# Redesigning a minibinder against a hemerythrin-like metal-binding protein

The target is a hemerythrin-like metal-binding protein.

Target sequence: MALMVWNDKFSVGVKELDDHHKKLVALVNELHDAMKVGKTKEIMDDIIARLTDYTKFHFLAEEKYMVKYSYPQYTQHKLEHDKFTEKVLQFQKDLKDGKFAISMEIMTFLKDWLINHISGSDKKYGPFFNEHGLK

Starting binder sequence: MSERELERALKELEELDAKLALAAWDDDERAAERVEREIARALRRFRRMYRRGAGEGSEALRLLGRIIEALERLLRFARRFIRKMRRERARQ

Computed backbone of the complex, before any changes:
Amino acid sequence: MALMVWNDKFSVGVKELDDHHKKLVALVNELHDAMKVGKTKEIMDDIIARLTDYTKFHFLAEEKYMVKYSYPQYTQHKLEHDKFTEKVLQFQKDLKDGKFAISMEIMTFLKDWLINHISGSDKKYGPFFNEHGLK
Amino acid sequence: MSERELERALKELEELDAKLALAAWDDDERAAERVEREIARALRRFRRMYRRGAGEGSEALRLLGRIIEALERLLRFARRFIRKMRRERARQ
């Protein structure tokens, strides 16, 4: 089973945001497991919708702190969030329009993006937030 | 071509999509190679069905055409993924 496994090296030094990241990993793993056992399209669509909603919630939490504390790299970080959101909205439109066989694209994008974003861009804000008392 | 045959074709397409997704997720080059061959075989079968159905009901032929287009997308992805894996293995 090749699940994304939470590891302490993914920590960004902020408990609330680490908890969000753990939930995102769990949702992506839920999607993977559903696909592996051949769950219905209805179940797969539900997991994707829940993942999308939770990601938007998580991005808003990060961006609120970045604005509150005047994080120097806010604009670059928000650009990554906006590009992810744009891509997910396109996936949702493709699904609504009846595009066949899109699971591979969705899974590959989610895995690669989440790993790179959490372990890269998100790790950069940790020391800054800690300096402002957010832990 | 019957509605049941189209349903089977669509189901096969979605199963291949899932198999390729899992192979890519697992970084499983051999699984990806197997799925690539399955996609290529399915594509040949569905293209033959499409040619035999030319001149029949346009809705069924239109749907089969969309299934063929989706298989073509999957095949391109599978081949790109396999090339990527081979390049990464060569660097190790």
């Amino acid at each position: 089973m090749a699940l994304m496994v939470w590891n302490d090296k993914f920590s960004v030094g902020v408990k609330e945001l680490d908890d969000h990241h753990k939930k995102l990993v769990a949702l992506v793993n839920e999607l993977h497991d559903a696909m592996k056992v051949g769950k219905t399209k209805e179940i797969m669509d539900d997991i994707i919708a829940r993942l999308t909603d939770y990601t938007k919630f998580h991005f808003l939490a990060e961006e609120k702190y970045m604005v509150k504390y005047s994080y120097p790299q806010y604009t670059q970080h928000k650009l990554e969030h906006d590009k992810f959101t744009e891509k997910v909205l396109q996936f949702q439109k493709d699904l609504k329009d009846g595009k066949f066989a899109i699971s591979m694209e969705i899974m590959t994008f989610l895995k690669d993006w989440l790993i790179n974003h959490i372990s890269g861009s998100d790790k950069k804000y940790g020391p800054f937030f800690n300096e402002h008392g957010l832990k | 071509m019957s509605e049941r045959e189209l349903e089977r074709a669509l189901k096969e397409l979605e199963e291949l999509d899932a198999k390729l997704a899992l192979a890519a997720w697992d970084d499983d080059e051999r699984a990806a190679e197997r799925v690539e061959r399955e996609i290529a075989r399915a594509l040949r079968r569905f293209r033959r069905m499409y040619r035999r159905g030319a001149g029949e009901g346009s809705e069924a032929l239109r749907l089969l055409g969309r299934i063929i287009e989706a298989l073509e997308r999957l095949l391109r992805f599978a081949r790109r993924f396999i090339r990527k894996m081979r390049r990464e293995r060569a660097r190790q």

Every structure and binding outcome here is computed, and none has been measured.

## Round 1: D27H, R66K, L74I

With D27H, R66K and L74I, the modelled interaction gets weaker. Binder His27 loses aspartate's salt bridge to target Lys111. Binder Lys66 still lies against target Phe100 but lacks arginine's hydrogen bond to the target's Gly98 backbone, and binder Ile74 loses target Met104. Any of these losses could matter. The starting design remains the incumbent, the best so far.

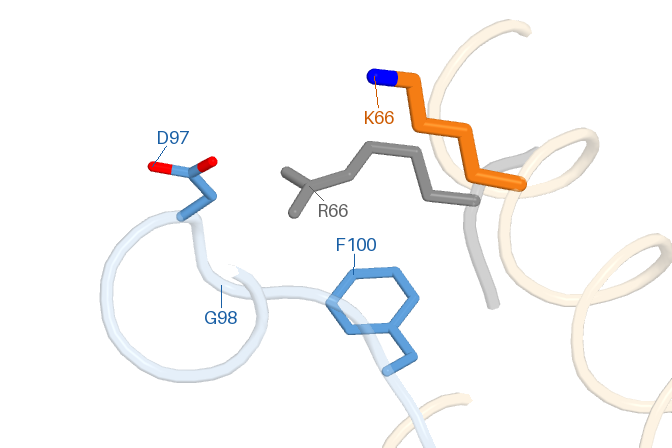
R66K, with the old side chain in gray, the new one in orange, and target Asp97, Gly98 and Phe100 in blue. Each close-up shows one of several predicted models, with close polar atoms joined by dashes; only those that persist from model to model count as bonds in the text.

## Round 2: L20I, D26F, R73V

L20I, D26F and R73V are predicted to impair binding severely. Binder Ile20 keeps target Met104, while binder position 26 shifts from target Ala2 to Leu3. The likelier cost is binder Val73, whose side chain cannot reproduce arginine's hydrogen bonds to the target backbone at Phe100 and Ala101.

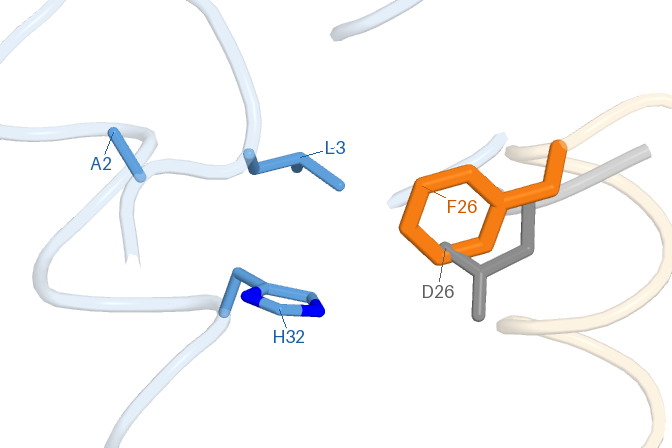
D26F beside target Ala2, Leu3 and His32.

## Round 3: I67M, F77L

I67M and F77L make the modelled interaction stronger. On the binder's third helix, Met67 maintains contact with target Phe100, and Leu77 keeps target Met104 while trading Thr108 for Glu105. Binder Arg73 also gains a salt bridge to that glutamate, which may contribute. Neither replacement can be credited alone, and both enter the incumbent.

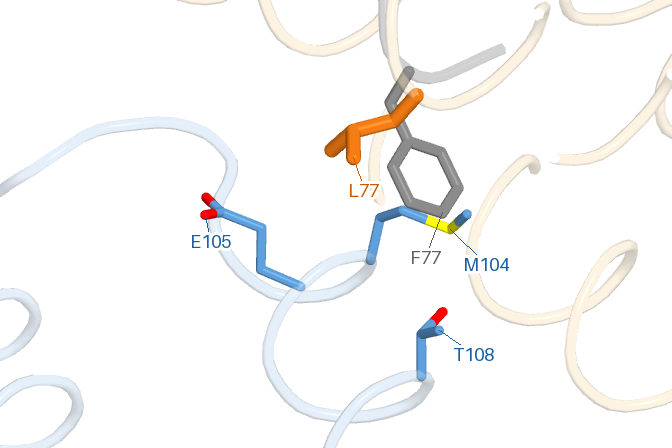
F77L with target Met104, Glu105 and Thr108.

## Round 4: W25V, A31G, L77K

W25V, A31G and L77K are predicted to improve binding. On the binder's first helix, Trp25 spreads across a broad target patch, whereas Val25 nestles against target Leu3, Met107 and Thr108, retaining a backbone hydrogen bond to Lys111.

Binder Lys77 adds a salt bridge to target Glu105 and a hydrogen bond to the target's Ala101 backbone, suggesting that a positive charge suits this spot. Binder Gly31 makes no lasting contact. All three are carried forward.

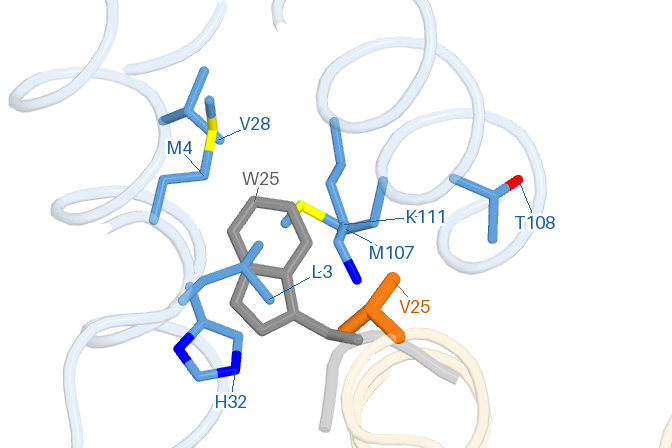
W25V among target Leu3, Met4, Val28, His32, Met107, Thr108 and Lys111.

## Round 5: E14D, D17F, L22Y

After E14D, D17F and L22Y, the modelled interaction is far weaker. The binder cannot be placed reliably, so only the old contacts offer clues. Binder Asp17 hydrogen-bonds to both the backbone and side chain of target Ser103, which a phenylalanine ring cannot do. Tyrosine might also crowd the place where binder Leu22 meets target His32, Met35 and Lys36.

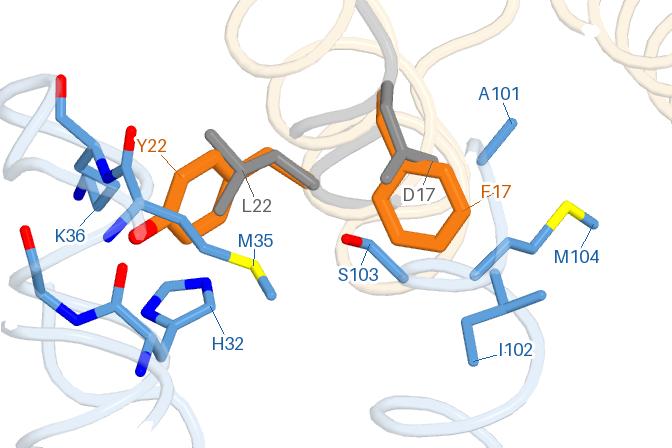
D17F and L22Y laid onto the incumbent's pose, with target His32, Met35, Lys36 and Ser103.

## Round 6: D17S, R73I, L74M

D17S, R73I and L74M sharply impair predicted binding. Binder Ser17 still hydrogen-bonds to target Ser103, but no longer to its backbone. Binder Ile73 loses arginine's bond to the target's Phe100 backbone. Closer contact between binder Met74 and target Ala101 apparently does not repay these polar losses.

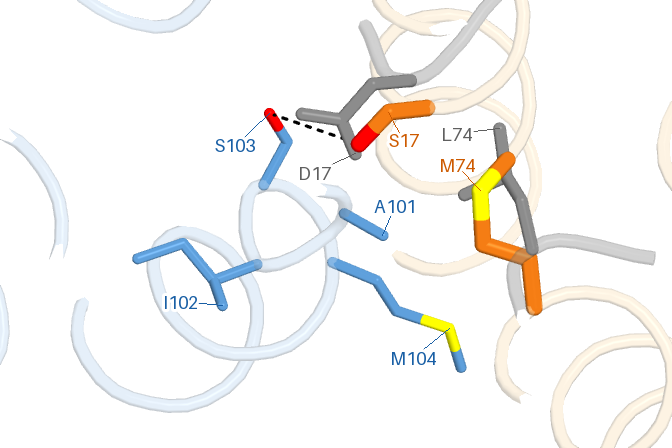
D17S and L74M near target Ala101, Ile102, Ser103 and Met104.

## Round 7: E14T, L20A, V25I

With E14T, L20A and V25I, the modelled interaction weakens. Binder Ala20 hardly reaches target Met104, which leucine covers, and binder Lys77 loses its salt bridge and hydrogen bond to the target. These look more costly than the other replacements, since binder Ile25 retains valine's partners and Thr14 gives up only a glancing contact.

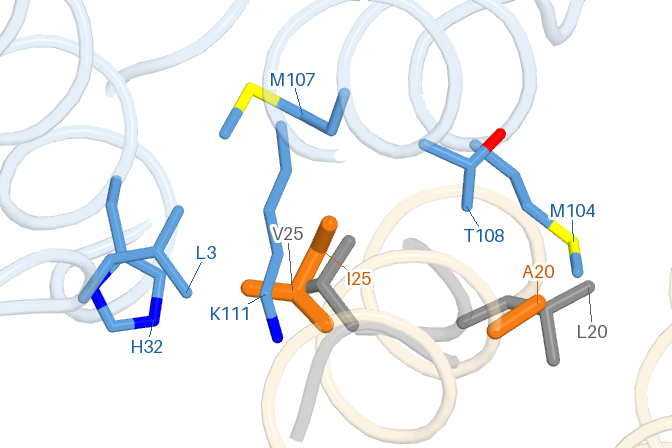
V25I and L20A with target Leu3, Met104, Met107, Thr108 and Lys111.

## Round 8: D17N, A24K, F81M

D17N, A24K and F81M are predicted to impair binding greatly, and no dependable complex emerges. Asparagine resembles binder Asp17 in shape but lacks its charge, which may help hold target Ser103. Binder Ala24 and Phe81 both touch target Met104 in the incumbent, so disturbed packing there is also plausible.

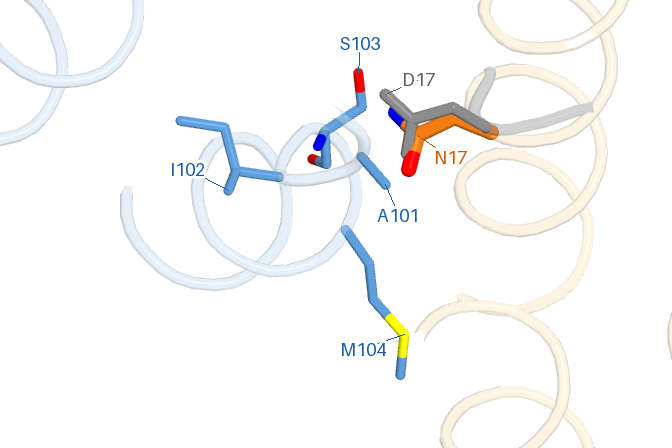
D17N superimposed on the incumbent's pose, beside target Ala101 through Met104.

## Round 9: A18I, A21L, L63F

A18I, A21L and L63F leave the modelled interaction much weaker, with the binder's placement uncertain. In the incumbent, Ala18 meets target Met35, Ala21 meets target Ser103 and Met104, and Leu63 meets target Phe100. Each replacement adds bulk where the surfaces already touch, so crowding is a reasonable guess.

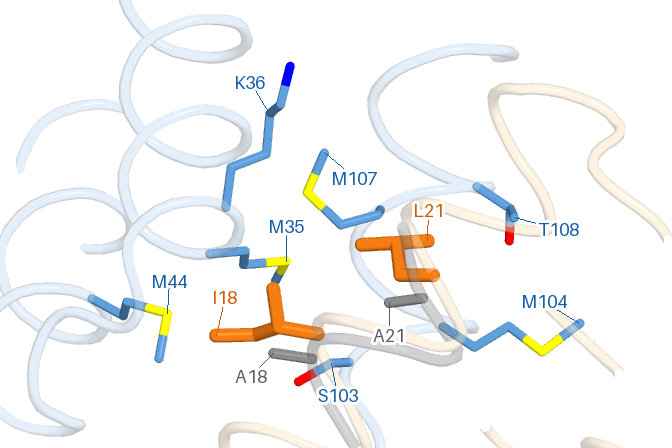
A21L and A18I laid onto the incumbent's pose, near target Met35, Ser103, Met104 and Met107.

## Round 10: L13I, A24S, V25D

With L13I, A24S and V25D, predicted binding falls steeply. No trustworthy arrangement is found, but binder Asp25 would bring a charge against hydrophobic target Leu3 and Met107, and binder Ser24 a hydroxyl beside target Met104. Burying polar groups without partners is usually costly. Binder Ile13 could also alter the fit against target Phe100.

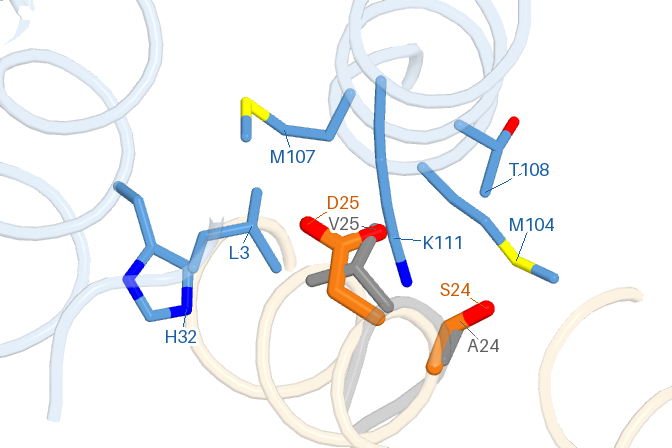
V25D and A24S overlaid on the incumbent's pose, with target Leu3, Met104, Met107 and Thr108.

## Round 11: D17S, M67K, F81Y

D17S, M67K and F81Y weaken the modelled interaction drastically, leaving the new contacts unresolved. Serine again shortens the binder side chain that holds target Ser103, while binder Lys67 would put a charge beside the ring of target Phe100. Binder Tyr81 would add a hydroxyl near target Met104. Their effects cannot be separated.

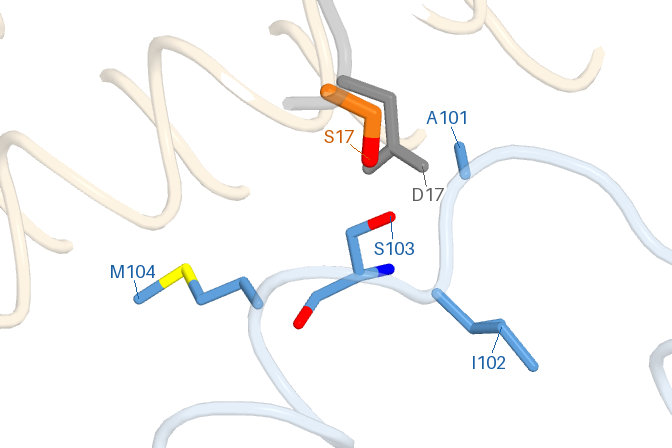
D17S mapped onto the incumbent's pose, next to target Ala101 through Met104.

## Round 12: L20M, V25I, L63A

L20M, V25I and L63A are predicted to impair binding heavily. Binder Met20 keeps target Met104, but binder Ile25 loses target Thr108, and binder Ala63 only grazes target Phe100. Hydrogen bonds from binder Asp26 and Arg66 to the target also disappear. Thinner packing around the phenylalanine may be part of the cost.

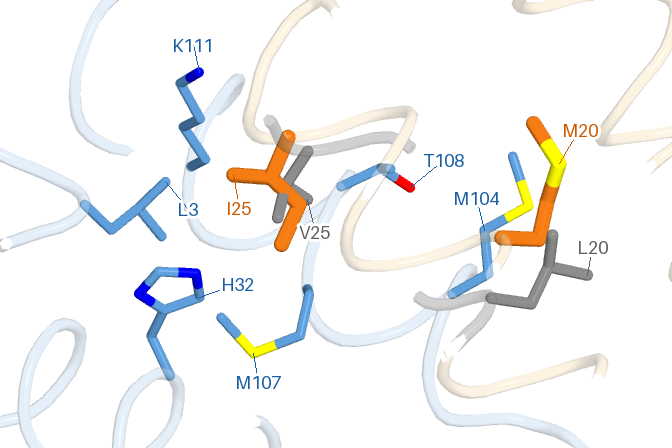
V25I and L20M beside target Leu3, Met104, Met107 and Lys111.

## Round 13: V25T, L74M

With V25T and L74M, the modelled interaction gets much weaker. Binder Thr25 has valine's shape with a hydroxyl in place of a methyl, and it loses target Leu3, hinting that this patch prefers a nonpolar partner. Binder Met74 presses closer to target Ala101, but it also appears in round 6 and may share the blame.

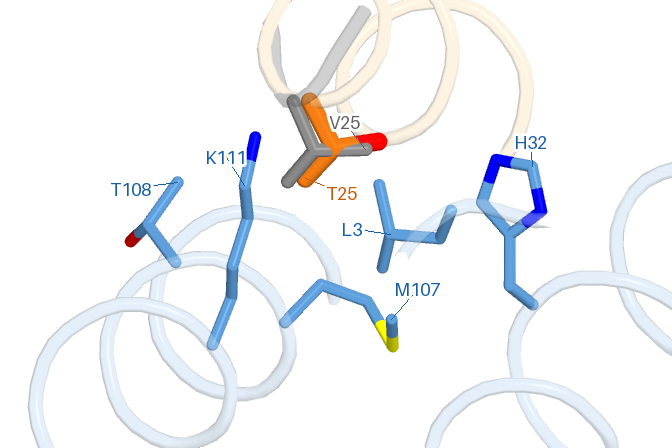
V25T with target Leu3, Met107, Thr108 and Lys111.

## Round 14: K19A, R73W, L74S

K19A, R73W and L74S strengthen the modelled interaction. Binder Trp73 hydrogen-bonds to target Glu105, replacing arginine's bond to the target's Phe100 backbone. Both side chains can donate a hydrogen bond, unlike the valine and isoleucine tried here, which may matter.

Binder Ser74, like leucine, only brushes target Ala101, and binder Ala19 has no steady partner. Nearby, binder Lys77 gains contact with target Met104. All three replacements join the incumbent.

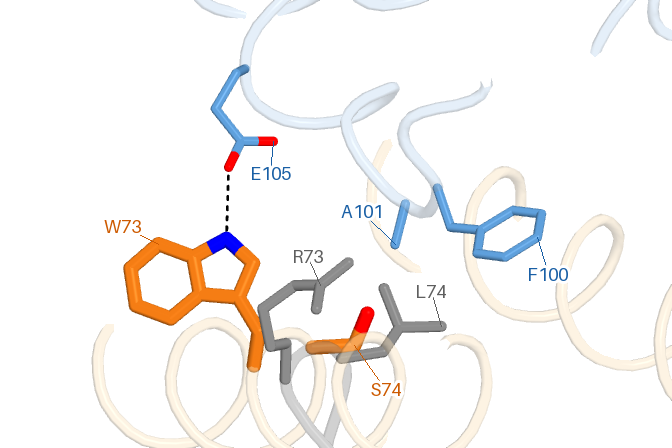
R73W and L74S near target Phe100, Ala101 and Glu105.

## Round 15: A24M, D26E, A70R

A24M, D26E and A70R are predicted to impair binding severely, and the complex cannot be modelled with confidence. Binder Ala24 and Ala70 sit against target Met104 and Phe100, respectively, where long side chains may not fit well. Lengthening binder Asp26 could also upset its hydrogen bond to target His32.

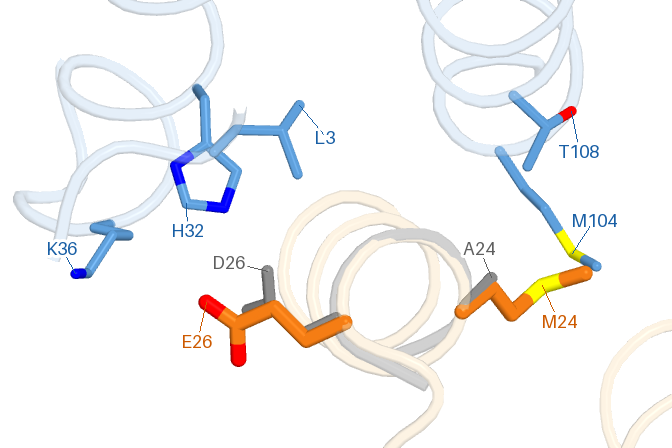
A24M and D26E laid onto the incumbent's pose, with target His32, Met104 and Thr108.

## Round 16: L63M, A70R, S74L

L63M, A70R and S74L make the modelled interaction far weaker. Binder Arg70 gains a salt bridge to target Glu105 and a hydrogen bond to the target's Ala101 backbone, but approaches the positive charge of target Lys99. Meanwhile, binder Arg66 lets go of target Gly98 and Phe100. Repulsion and lost contacts may outweigh the gains, as contacts at binder positions 63 and 74 change little.

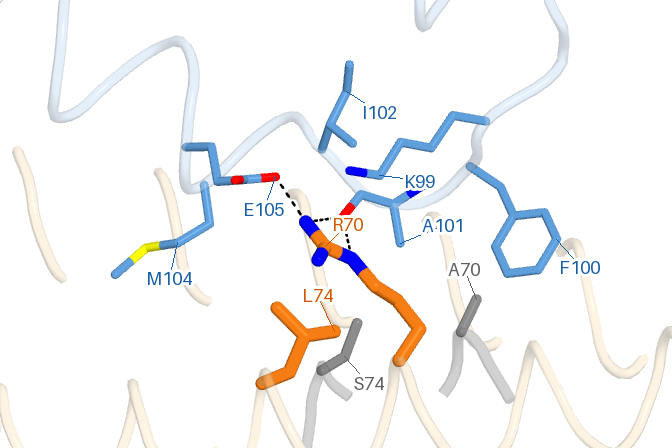
A70R and S74L among target Lys99, Phe100, Ala101, Met104 and Glu105.

## Round 17: A60R, L63M, A70R

With A60R, L63M and A70R, predicted binding is greatly impaired, and the binder finds no convincing position. Binder Ala60 has no regular target contact to lose. The other replacements, both facing target Phe100, recur from round 16, which casts suspicion on them without isolating either.

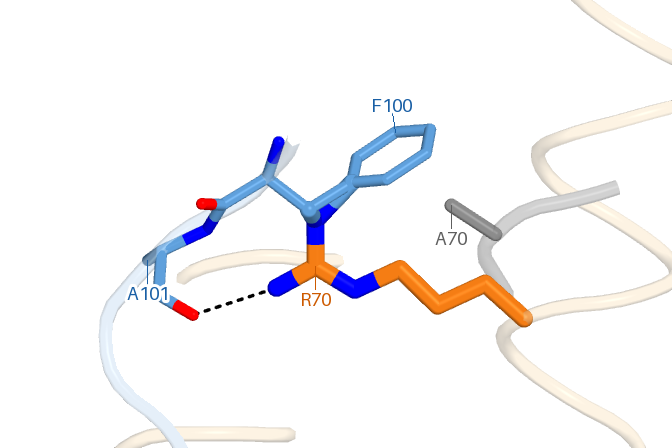
A70R beside target Phe100 and Ala101.

## The resulting design

The round 14 design is the best overall, with a modelled interaction far stronger than the start's and a confidently predicted interface. It carries K19A, W25V, A31G, I67M, R73W, L74S and F77K.

Final binder sequence: MSERELERALKELEELDAALALAAVDDDERGAERVEREIARALRRFRRMYRRGAGEGSEALRLLGRMIEALEWSLRKARRFIRKMRRERARQ

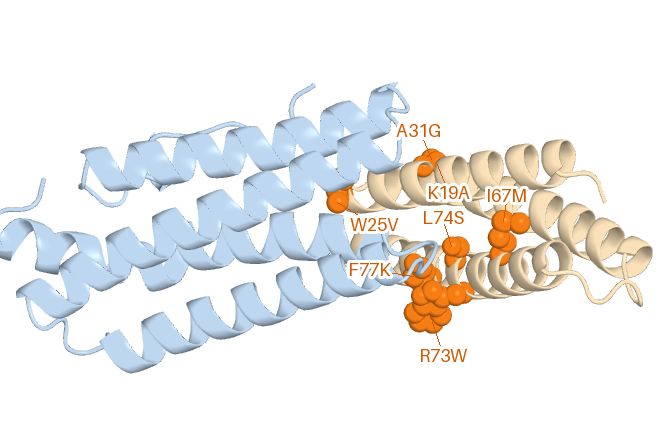
The whole final complex, with the target in pale blue, the binder in pale orange, and side chains that differ from the start as orange spheres.

## What this target wants from a binder

Because replacements come in groups, preferences at single positions are inferences. On the binder's first helix, the predictions favor Asp17, hydrogen-bonded to target Ser103: every variant that replaces it fares far worse. They also favor small binder residues at 18, 21 and 24 against target Met35 and Met104, binder Leu20 on target Met104, and a compact, nonpolar binder Val25 against target Leu3, Met107 and Thr108. Binder Leu22 and Asp26 engage target His32.

Around target Phe100, the predictions favor a hydrophobic cradle of binder Leu10, Leu13, Leu63, Met67 and Ala70, edged by binder Arg66 bonding to the target's Gly98 backbone. Further along the binder's third helix, they favor a hydrogen-bond donor at 73 and lysine at 77 facing target Glu105, with binder Phe81 against target Met104.

The predictions argue against enlarging the binder's contact alanines, trimming its Leu20 or Leu63 to alanine, and putting polar groups against the target's hydrophobic patches. They also disfavor arginine at binder position 70, even when it brings a new salt bridge.